User: The target is a WYL domain-containing protein from Bacillota: MRKSGRCSLKPKLEFADVLATLQTNIKIRIHKSIVDRVLDYCSYENFIPDDKEHYIVSFPFIENDYYYDIVLSFGDKCVCLEPLHVREKMKQRIYDIASLYKK
The starting nanobody, numbered sequentially, is: QVQLVESGGGLVQAGGSLRLSCAASGYTSRILISGWYRQAPGKERELVAGIVTVNGKTYYADSVKGRFTISRDNAKNTVYLQMNSLKPEDTAVYYCAALVLGRTLYIYWGQGTQVTVSS

Expert: Every structure and binding verdict here comes from computation, not experiment.

User: The first round is p.Gly102Glu, in the binder's CDR3, where glycine grazes the target's Tyr66. What would you expect it to do to binding?

Expert: Nothing much, by prediction, so the baseline stays. Glu102 hydrogen-bonds to Tyr66 through the backbone, which suggests the new side chain adds little.

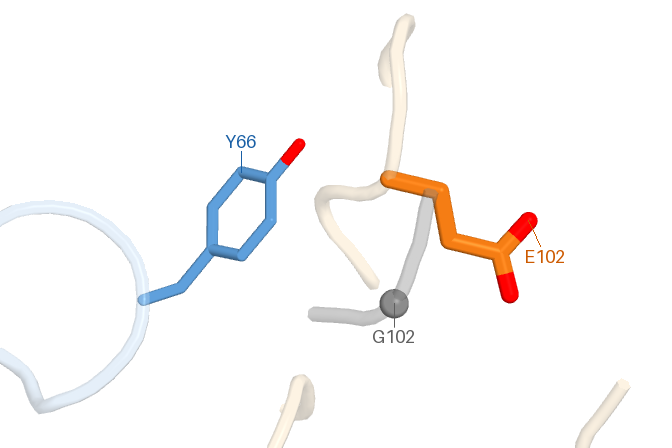
The p.Gly102Glu edit beside Tyr66, with the old side chain gray, the new one orange and target residues blue. Each close-up shows one of several predicted models, with close polar atoms joined by dashes; the text counts only contacts that most of the models share.

User: CDR2's Tyr59 rests on the target's Leu13, Val18 and Thr21, hydrogen-bonding to the last. True or false: p.Tyr59Gln would boost affinity.

Expert: False; predicted affinity drops, and the edit is discarded. No reliable pose emerges, but glutamine plausibly covers that hydrophobic patch less well than a ring.

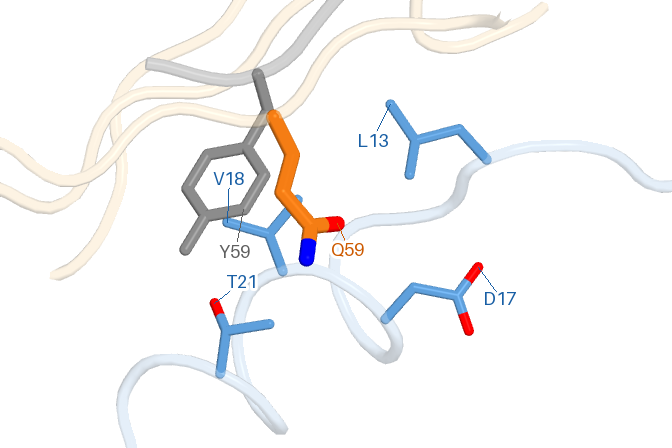
The p.Tyr59Gln edit with target Leu13, Asp17, Val18 and Thr21.

User: CDR3's Ala97 touches the target's Phe15. Is the p.Ala97Phe variant a stronger binder?

Expert: No, it is predicted to bind about as well and isn't kept. Phe97 meets the target's Pro11 and Phe15, but the pose shifts, and the binder's Tyr37 trades Phe15 for other partners. Gains and losses may cancel.

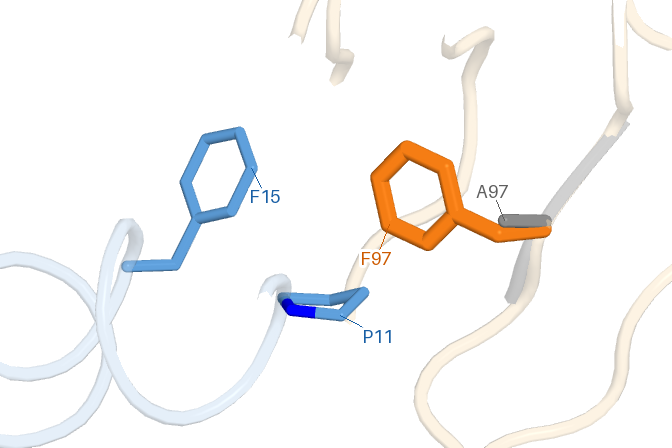
The p.Ala97Phe edit with target Pro11 and Phe15, the old binder overlaid on the new pose.

User: Next is p.Arg30Tyr/p.Ile31Thr/p.Val54Phe/p.Leu105Ile. Arg30, Val54 and Leu105 graze the target's Tyr66, Glu63 and Leu19 respectively; Ile31 has no lasting contact. Better or worse than the baseline?

Expert: Far better in the prediction, making this the baseline. Tyr30 lies against the target's Asp65 and Tyr66 and hydrogen-bonds to Asp69, while Phe54 reaches its Glu63, Tyr68 and Lys89. Thr31 and Ile105 touch little. The rings plausibly bury more surface, though no edit can be credited alone.

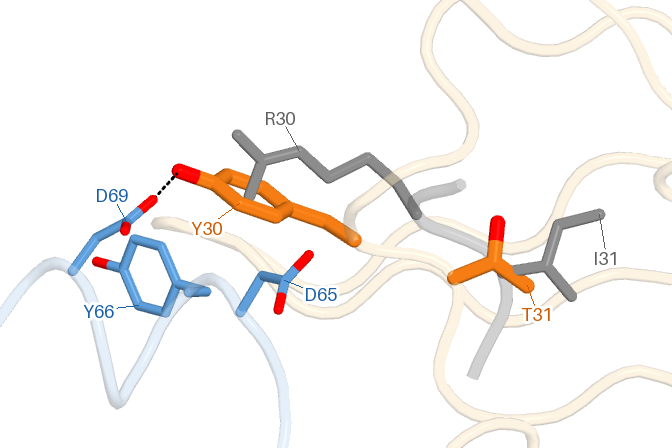
The p.Arg30Tyr/p.Ile31Thr edits with target Asp65, Tyr66 and Asp69.

User: What do you expect from p.Tyr59Lys/p.Ala97Ile/p.Leu101Phe/p.Ile105Gln? Tyr59 contacts the target's Leu13, Val18 and Thr21, Ala97 its Phe15, and Leu101 its Ile62, Asn64 and Tyr67; Ile105 skims Leu19.

Expert: Binding is predicted to weaken, so the baseline stands. The pose moves, and Lys59 forms a salt bridge with the target's Asp17. However, Phe101 keeps only the backbone bond to Asn64, and Ile97 and Gln105 hardly engage. Lost hydrophobic contact may outweigh the charge pair.

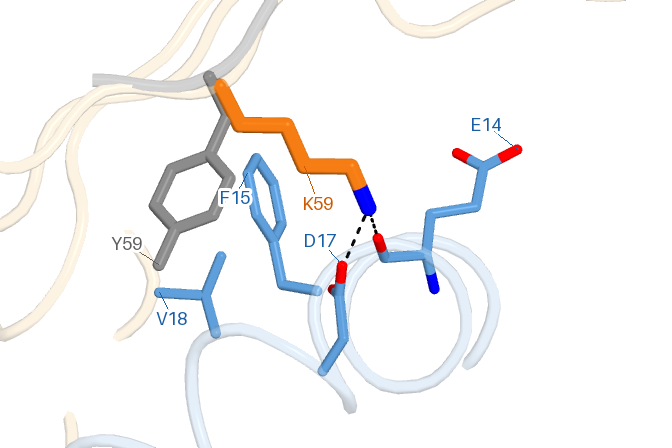
The p.Tyr59Lys edit with target Glu14, Phe15, Asp17 and Val18, the old binder overlaid on the new pose.

User: CDR2's Val52 sits against the target's Leu22. True or false: p.Val52Met would raise affinity.

Expert: False; predicted affinity falls sharply, and valine stays. Met52 still meets Leu22, but the binder's Ile33, Tyr37 and Tyr59 lose contacts with the target's Leu19, Phe15 and Leu13. The long, unbranched chain may disturb how the binder sits.

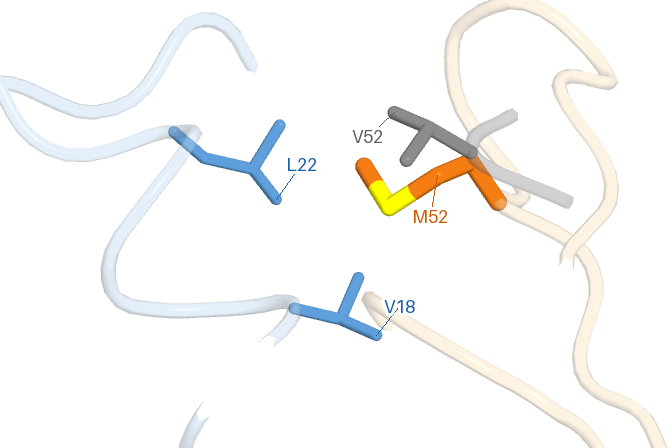
The p.Val52Met edit with target Val18 and Leu22.

User: Tyr30 engages the target's Asp65, Tyr66 and Asp69, and Ile105 brushes Leu19. Is p.Tyr30Ala/p.Ile105Leu a stronger binder?

Expert: No, it is predicted to be much weaker and is dropped. Ala30 holds no contact, while Leu105 still brushes Leu19. Losing the ring and hydroxyl is the likelier cause, though it isn't isolated.

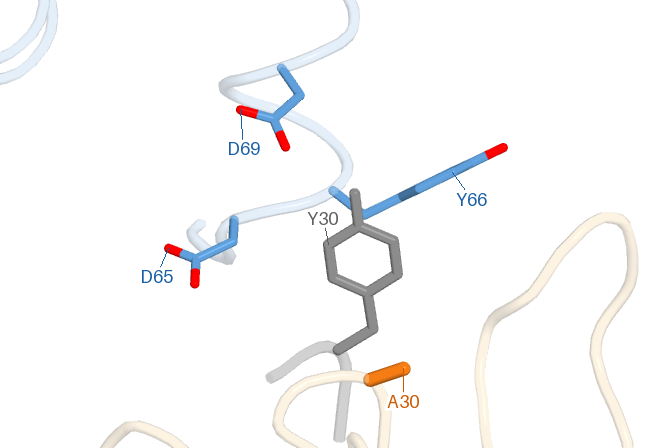
The p.Tyr30Ala edit with target Asp65, Tyr66 and Asp69.

User: CDR1's Leu32 nestles against the target's Leu22 and Ile62. Would p.Leu32Arg bind better or worse?

Expert: Far worse, by prediction, so leucine stays. The model finds no convincing pose. A long, charged side chain probably suits those hydrophobic neighbors poorly.

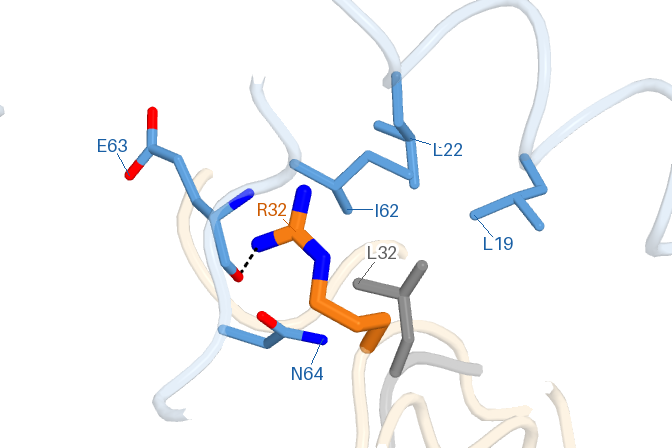
The p.Leu32Arg edit with target Leu19, Leu22, Ile62, Glu63 and Asn64.

User: And what would p.Leu32Asp do, replacing the same contacts with the target's Leu22 and Ile62?

Expert: It is expected to weaken binding, so it too is dropped. Asp32 hydrogen-bonds to the target's Asn64 instead, and the binder's Tyr30 loses its hold on Asp65, Tyr66 and Asp69. Leucine may help position CDR1 as well as cover hydrophobic surface.

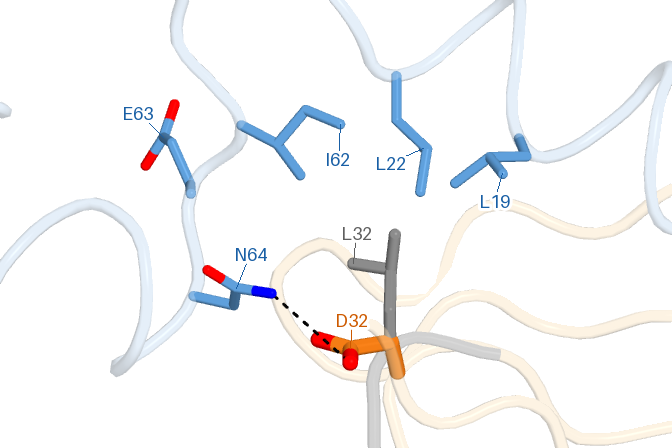
The p.Leu32Asp edit with target Leu19, Leu22, Ile62, Glu63 and Asn64.

User: Leu32 and Val52 share the target's Leu22, with Leu32 also on Ile62; Tyr59 contacts its Leu13, Val18 and Thr21, and Ile107 its Phe15. True or false: p.Leu32Ile/p.Val52Pro/p.Tyr59Ile/p.Ile107Lys would boost affinity.

Expert: False; computed affinity drops steeply, leaving the baseline unchanged. Ile32 moves to the target's Leu19 and Asn64, and Ile59 cannot hydrogen-bond to Thr21. Pro52 keeps Leu22, and Lys107 adds a salt bridge to Glu14, which apparently doesn't compensate. The cause can't be narrowed to one edit.

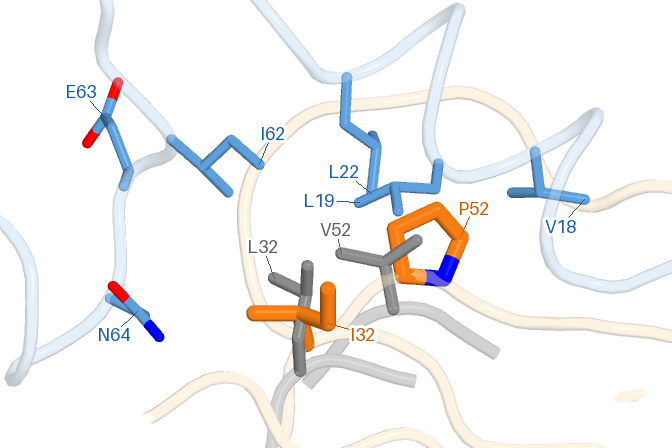
The p.Leu32Ile/p.Val52Pro edits with target Val18, Leu19, Leu22, Ile62, Glu63 and Asn64.

User: Is p.Ser29Asp/p.Tyr30Phe/p.Tyr59Phe/p.Ile107Val stronger? Ser29 skims the target's Asp65, Tyr30 and Tyr59 hydrogen-bond to its Asp69 and Thr21, and Ile107 touches Phe15.

Expert: No, it is predicted to be far weaker and isn't kept. Phe30, Phe59 and Val107 retain some packing, but the tyrosine hydrogen bonds vanish, and Asp29 finds no partner. The missing hydroxyls, or an acid near the target's acids, could be responsible.

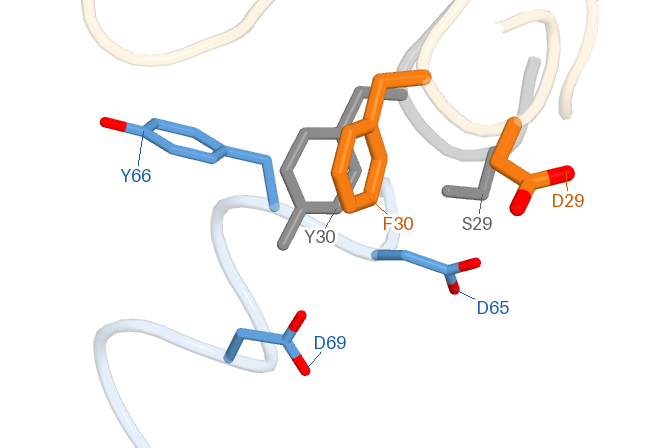
The p.Ser29Asp/p.Tyr30Phe edits with target Asp65, Tyr66 and Asp69.

User: Would p.Tyr30Asp alone, replacing the ring beside the target's Asp65, Tyr66 and Asp69, bind better or worse?

Expert: Worse in the model, so tyrosine stays. Asp30 gives up those contacts and sits near the target's Asp65, where like charges probably repel.

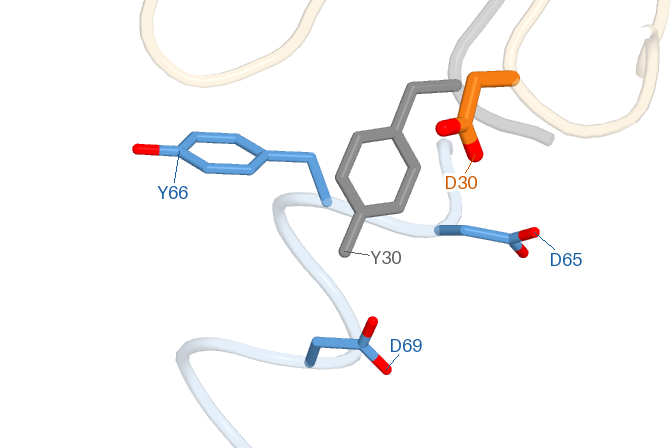
The p.Tyr30Asp edit with target Asp65, Tyr66 and Asp69.

User: Val52 rests on the target's Leu22. What do you expect from p.Val52Leu?

Expert: Binding is predicted to strengthen, and this becomes the baseline. Leu52 keeps Leu22, and the binder's Tyr30 and Thr31 gain backbone hydrogen bonds to the target's Asn64, although Tyr59 loses its bond to Thr21. Methionine also touches Leu22 yet fares badly, so leucine's branched shape may be what seats CDR1 better.

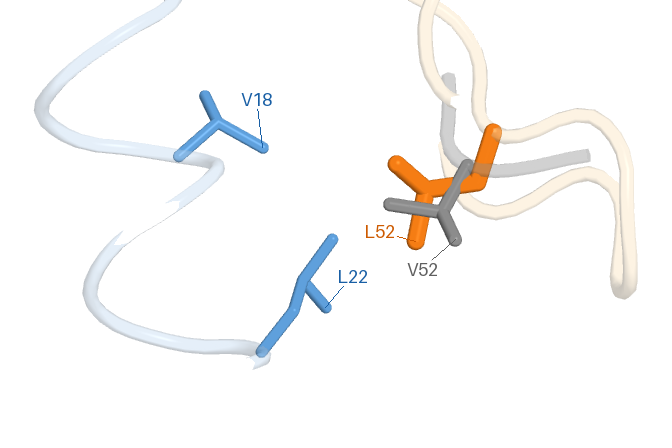
The p.Val52Leu edit with target Val18 and Leu22.

User: Ser29 grazes the target's Asn64 and Asp65, Leu32 contacts its Leu22 and Ile62, Phe54 its Glu63, and Ala98 skims Phe15. True or false: p.Ser29Thr/p.Leu32Gly/p.Phe54Tyr/p.Ala98Ser would raise affinity.

Expert: False; predicted affinity is much lower, and the set is discarded. Thr29, Tyr54 and Ser98 change little, but Gly32 holds no contact, and CDR1's backbone bonds to the target's Asn64 disappear. Removing leucine is the main suspect.

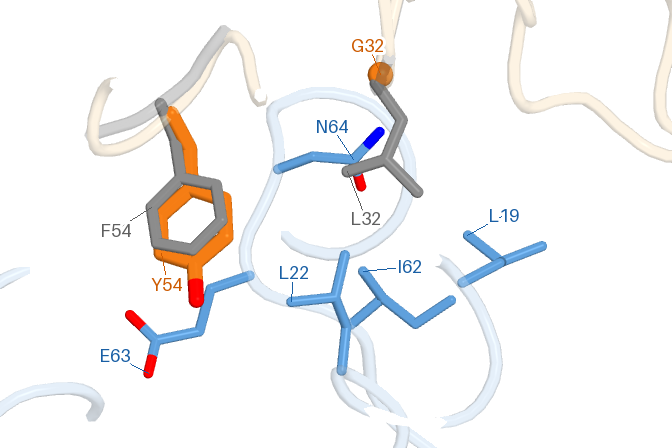
The p.Leu32Gly/p.Phe54Tyr edits with target Leu19, Leu22, Ile62, Glu63 and Asn64.

User: Tyr30 engages the target's Asn64, Asp65, Tyr66 and Asp69, and Leu32 its Leu22 and Ile62; Ala98 and Arg103 brush its Phe15 and Tyr66. Is p.Tyr30Ser/p.Leu32Ile/p.Ala98Tyr/p.Arg103Ser stronger?

Expert: No, far weaker by prediction, so the baseline holds. Ser30 loses contact, and Ile32, Tyr98 and Ser103 only skim the target. Serine is probably too short to replace tyrosine, and isoleucine may branch too near the backbone to mimic leucine.

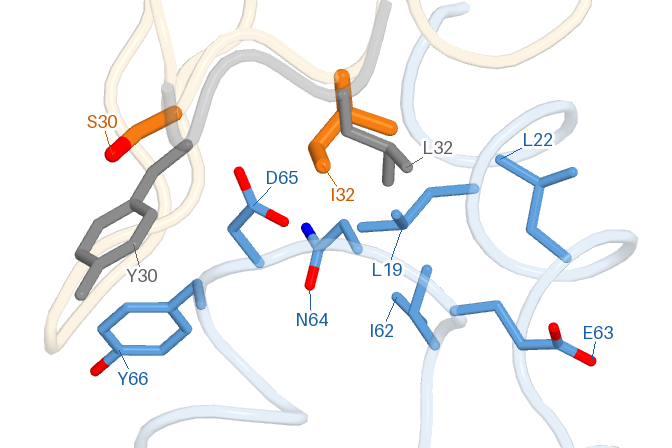
The p.Tyr30Ser/p.Leu32Ile edits with target Leu19, Leu22 and Ile62 through Tyr66.

User: With Tyr30 and Leu32 making those same contacts, would p.Tyr30Trp/p.Leu32Met bind better or worse?

Expert: Far worse in the prediction, and it is dropped. No dependable pose results, so contacts can't explain it. Aromatic and hydrophobic character alone seems insufficient for this pair.

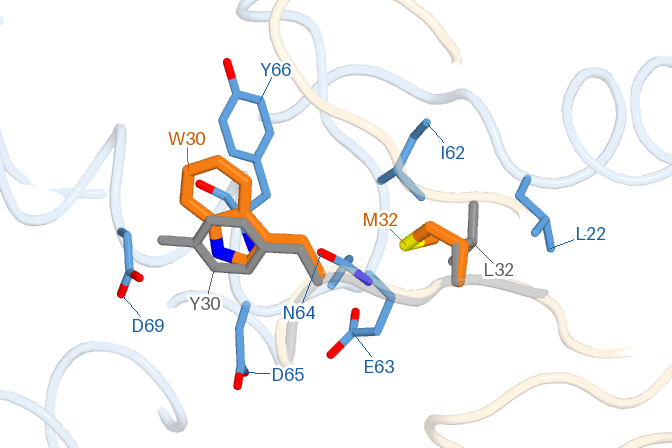
The p.Tyr30Trp/p.Leu32Met variant overlaid on the earlier pose, with target Leu22, Ile62 through Tyr66, and Asp69.

User: Leu32 and Leu52 both touch the target's Leu22, and Leu32 also Ile62. What would p.Leu32Thr/p.Leu52Trp do?

Expert: It is predicted to weaken binding greatly, so both leucines stay. Thr32 hydrogen-bonds to the target's Asn64, and Trp52 keeps Leu22 while reaching Glu63. Yet the binder's Tyr30 and Thr31 lose their backbone bonds to Asn64, suggesting CDR1 is unseated.

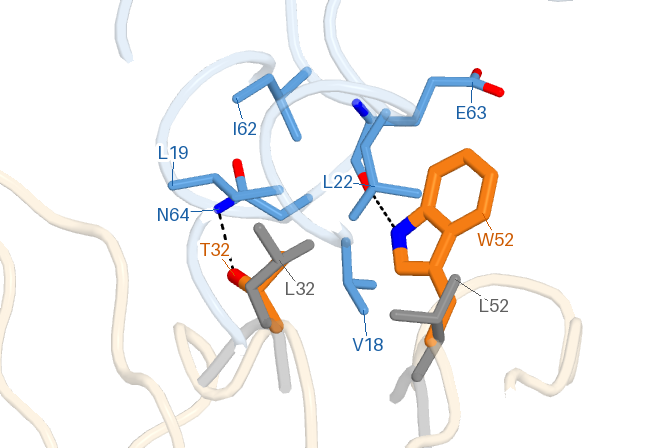
The p.Leu32Thr/p.Leu52Trp edits with target Val18, Leu19, Leu22, Ile62, Glu63 and Asn64.

User: Ser29 grazes the target's Asn64 and Asp65, and Ile107 rests on Phe15. True or false: p.Ser29Arg/p.Ile107Thr would boost affinity.

Expert: True, predicted affinity rises, and this becomes the baseline. Arg29 forms salt bridges with the target's Asp65 and Asp69, despite its Arg93 nearby, while Thr107 keeps Phe15. Charge pairing is the likely reason, though the edits aren't separated.

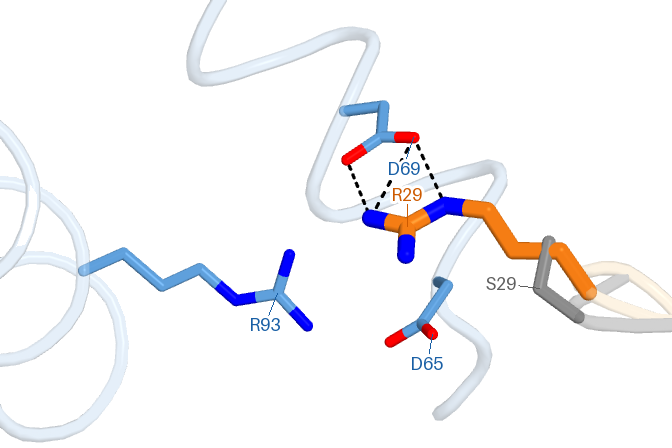
The p.Ser29Arg edit with target Asp65, Asp69 and Arg93.

User: Which design is best overall?

Expert: This last one, predicted to bind far better than the start, with a confidently modelled interface. It carries p.Ser29Arg/p.Arg30Tyr/p.Ile31Thr/p.Val52Leu/p.Val54Phe/p.Leu105Ile/p.Ile107Thr: QVQLVESGGGLVQAGGSLRLSCAASGYTRYTLISGWYRQAPGKERELVAGILTFNGKTYYADSVKGRFTISRDNAKNTVYLQMNSLKPEDTAVYYCAALVLGRTIYTYWGQGTQVTVSS

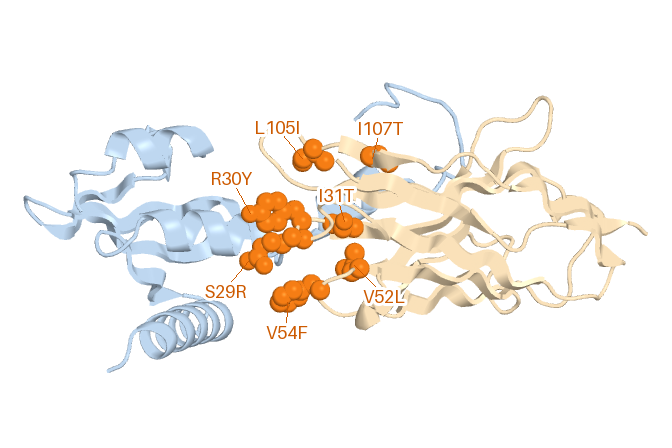
The final complex, target pale blue and binder pale orange, with side chains changed from the start as orange spheres.

User: What does this target want from a binder?

Expert: The predictions favor close coverage of its hydrophobic helix face. The binder's Ile33, Tyr37, Leu47, Ala97, Leu99 and Thr107 surround the target's Phe15, Tyr59 covers Val18, and leucines at 32 and 52 meet Leu22. Nearby, the binder's Leu101 spans the target's Ile62, Asn64, Tyr66 and Tyr67, and Phe54 rests on Glu63.

At the target's acidic Asp65 and Asp69, the favored design offers Arg29 for charge pairing and Tyr30 for packing and a hydrogen bond, with CDR1's backbone bonded to Asn64.

The predictions disfavor small or acidic residues at binder position 30, methionine at 52 and glutamine at 59. Every variant replacing Leu32 fares worse, including both single edits to charged residues. A new polar contact rarely seems to repay the loss of well-fitted packing.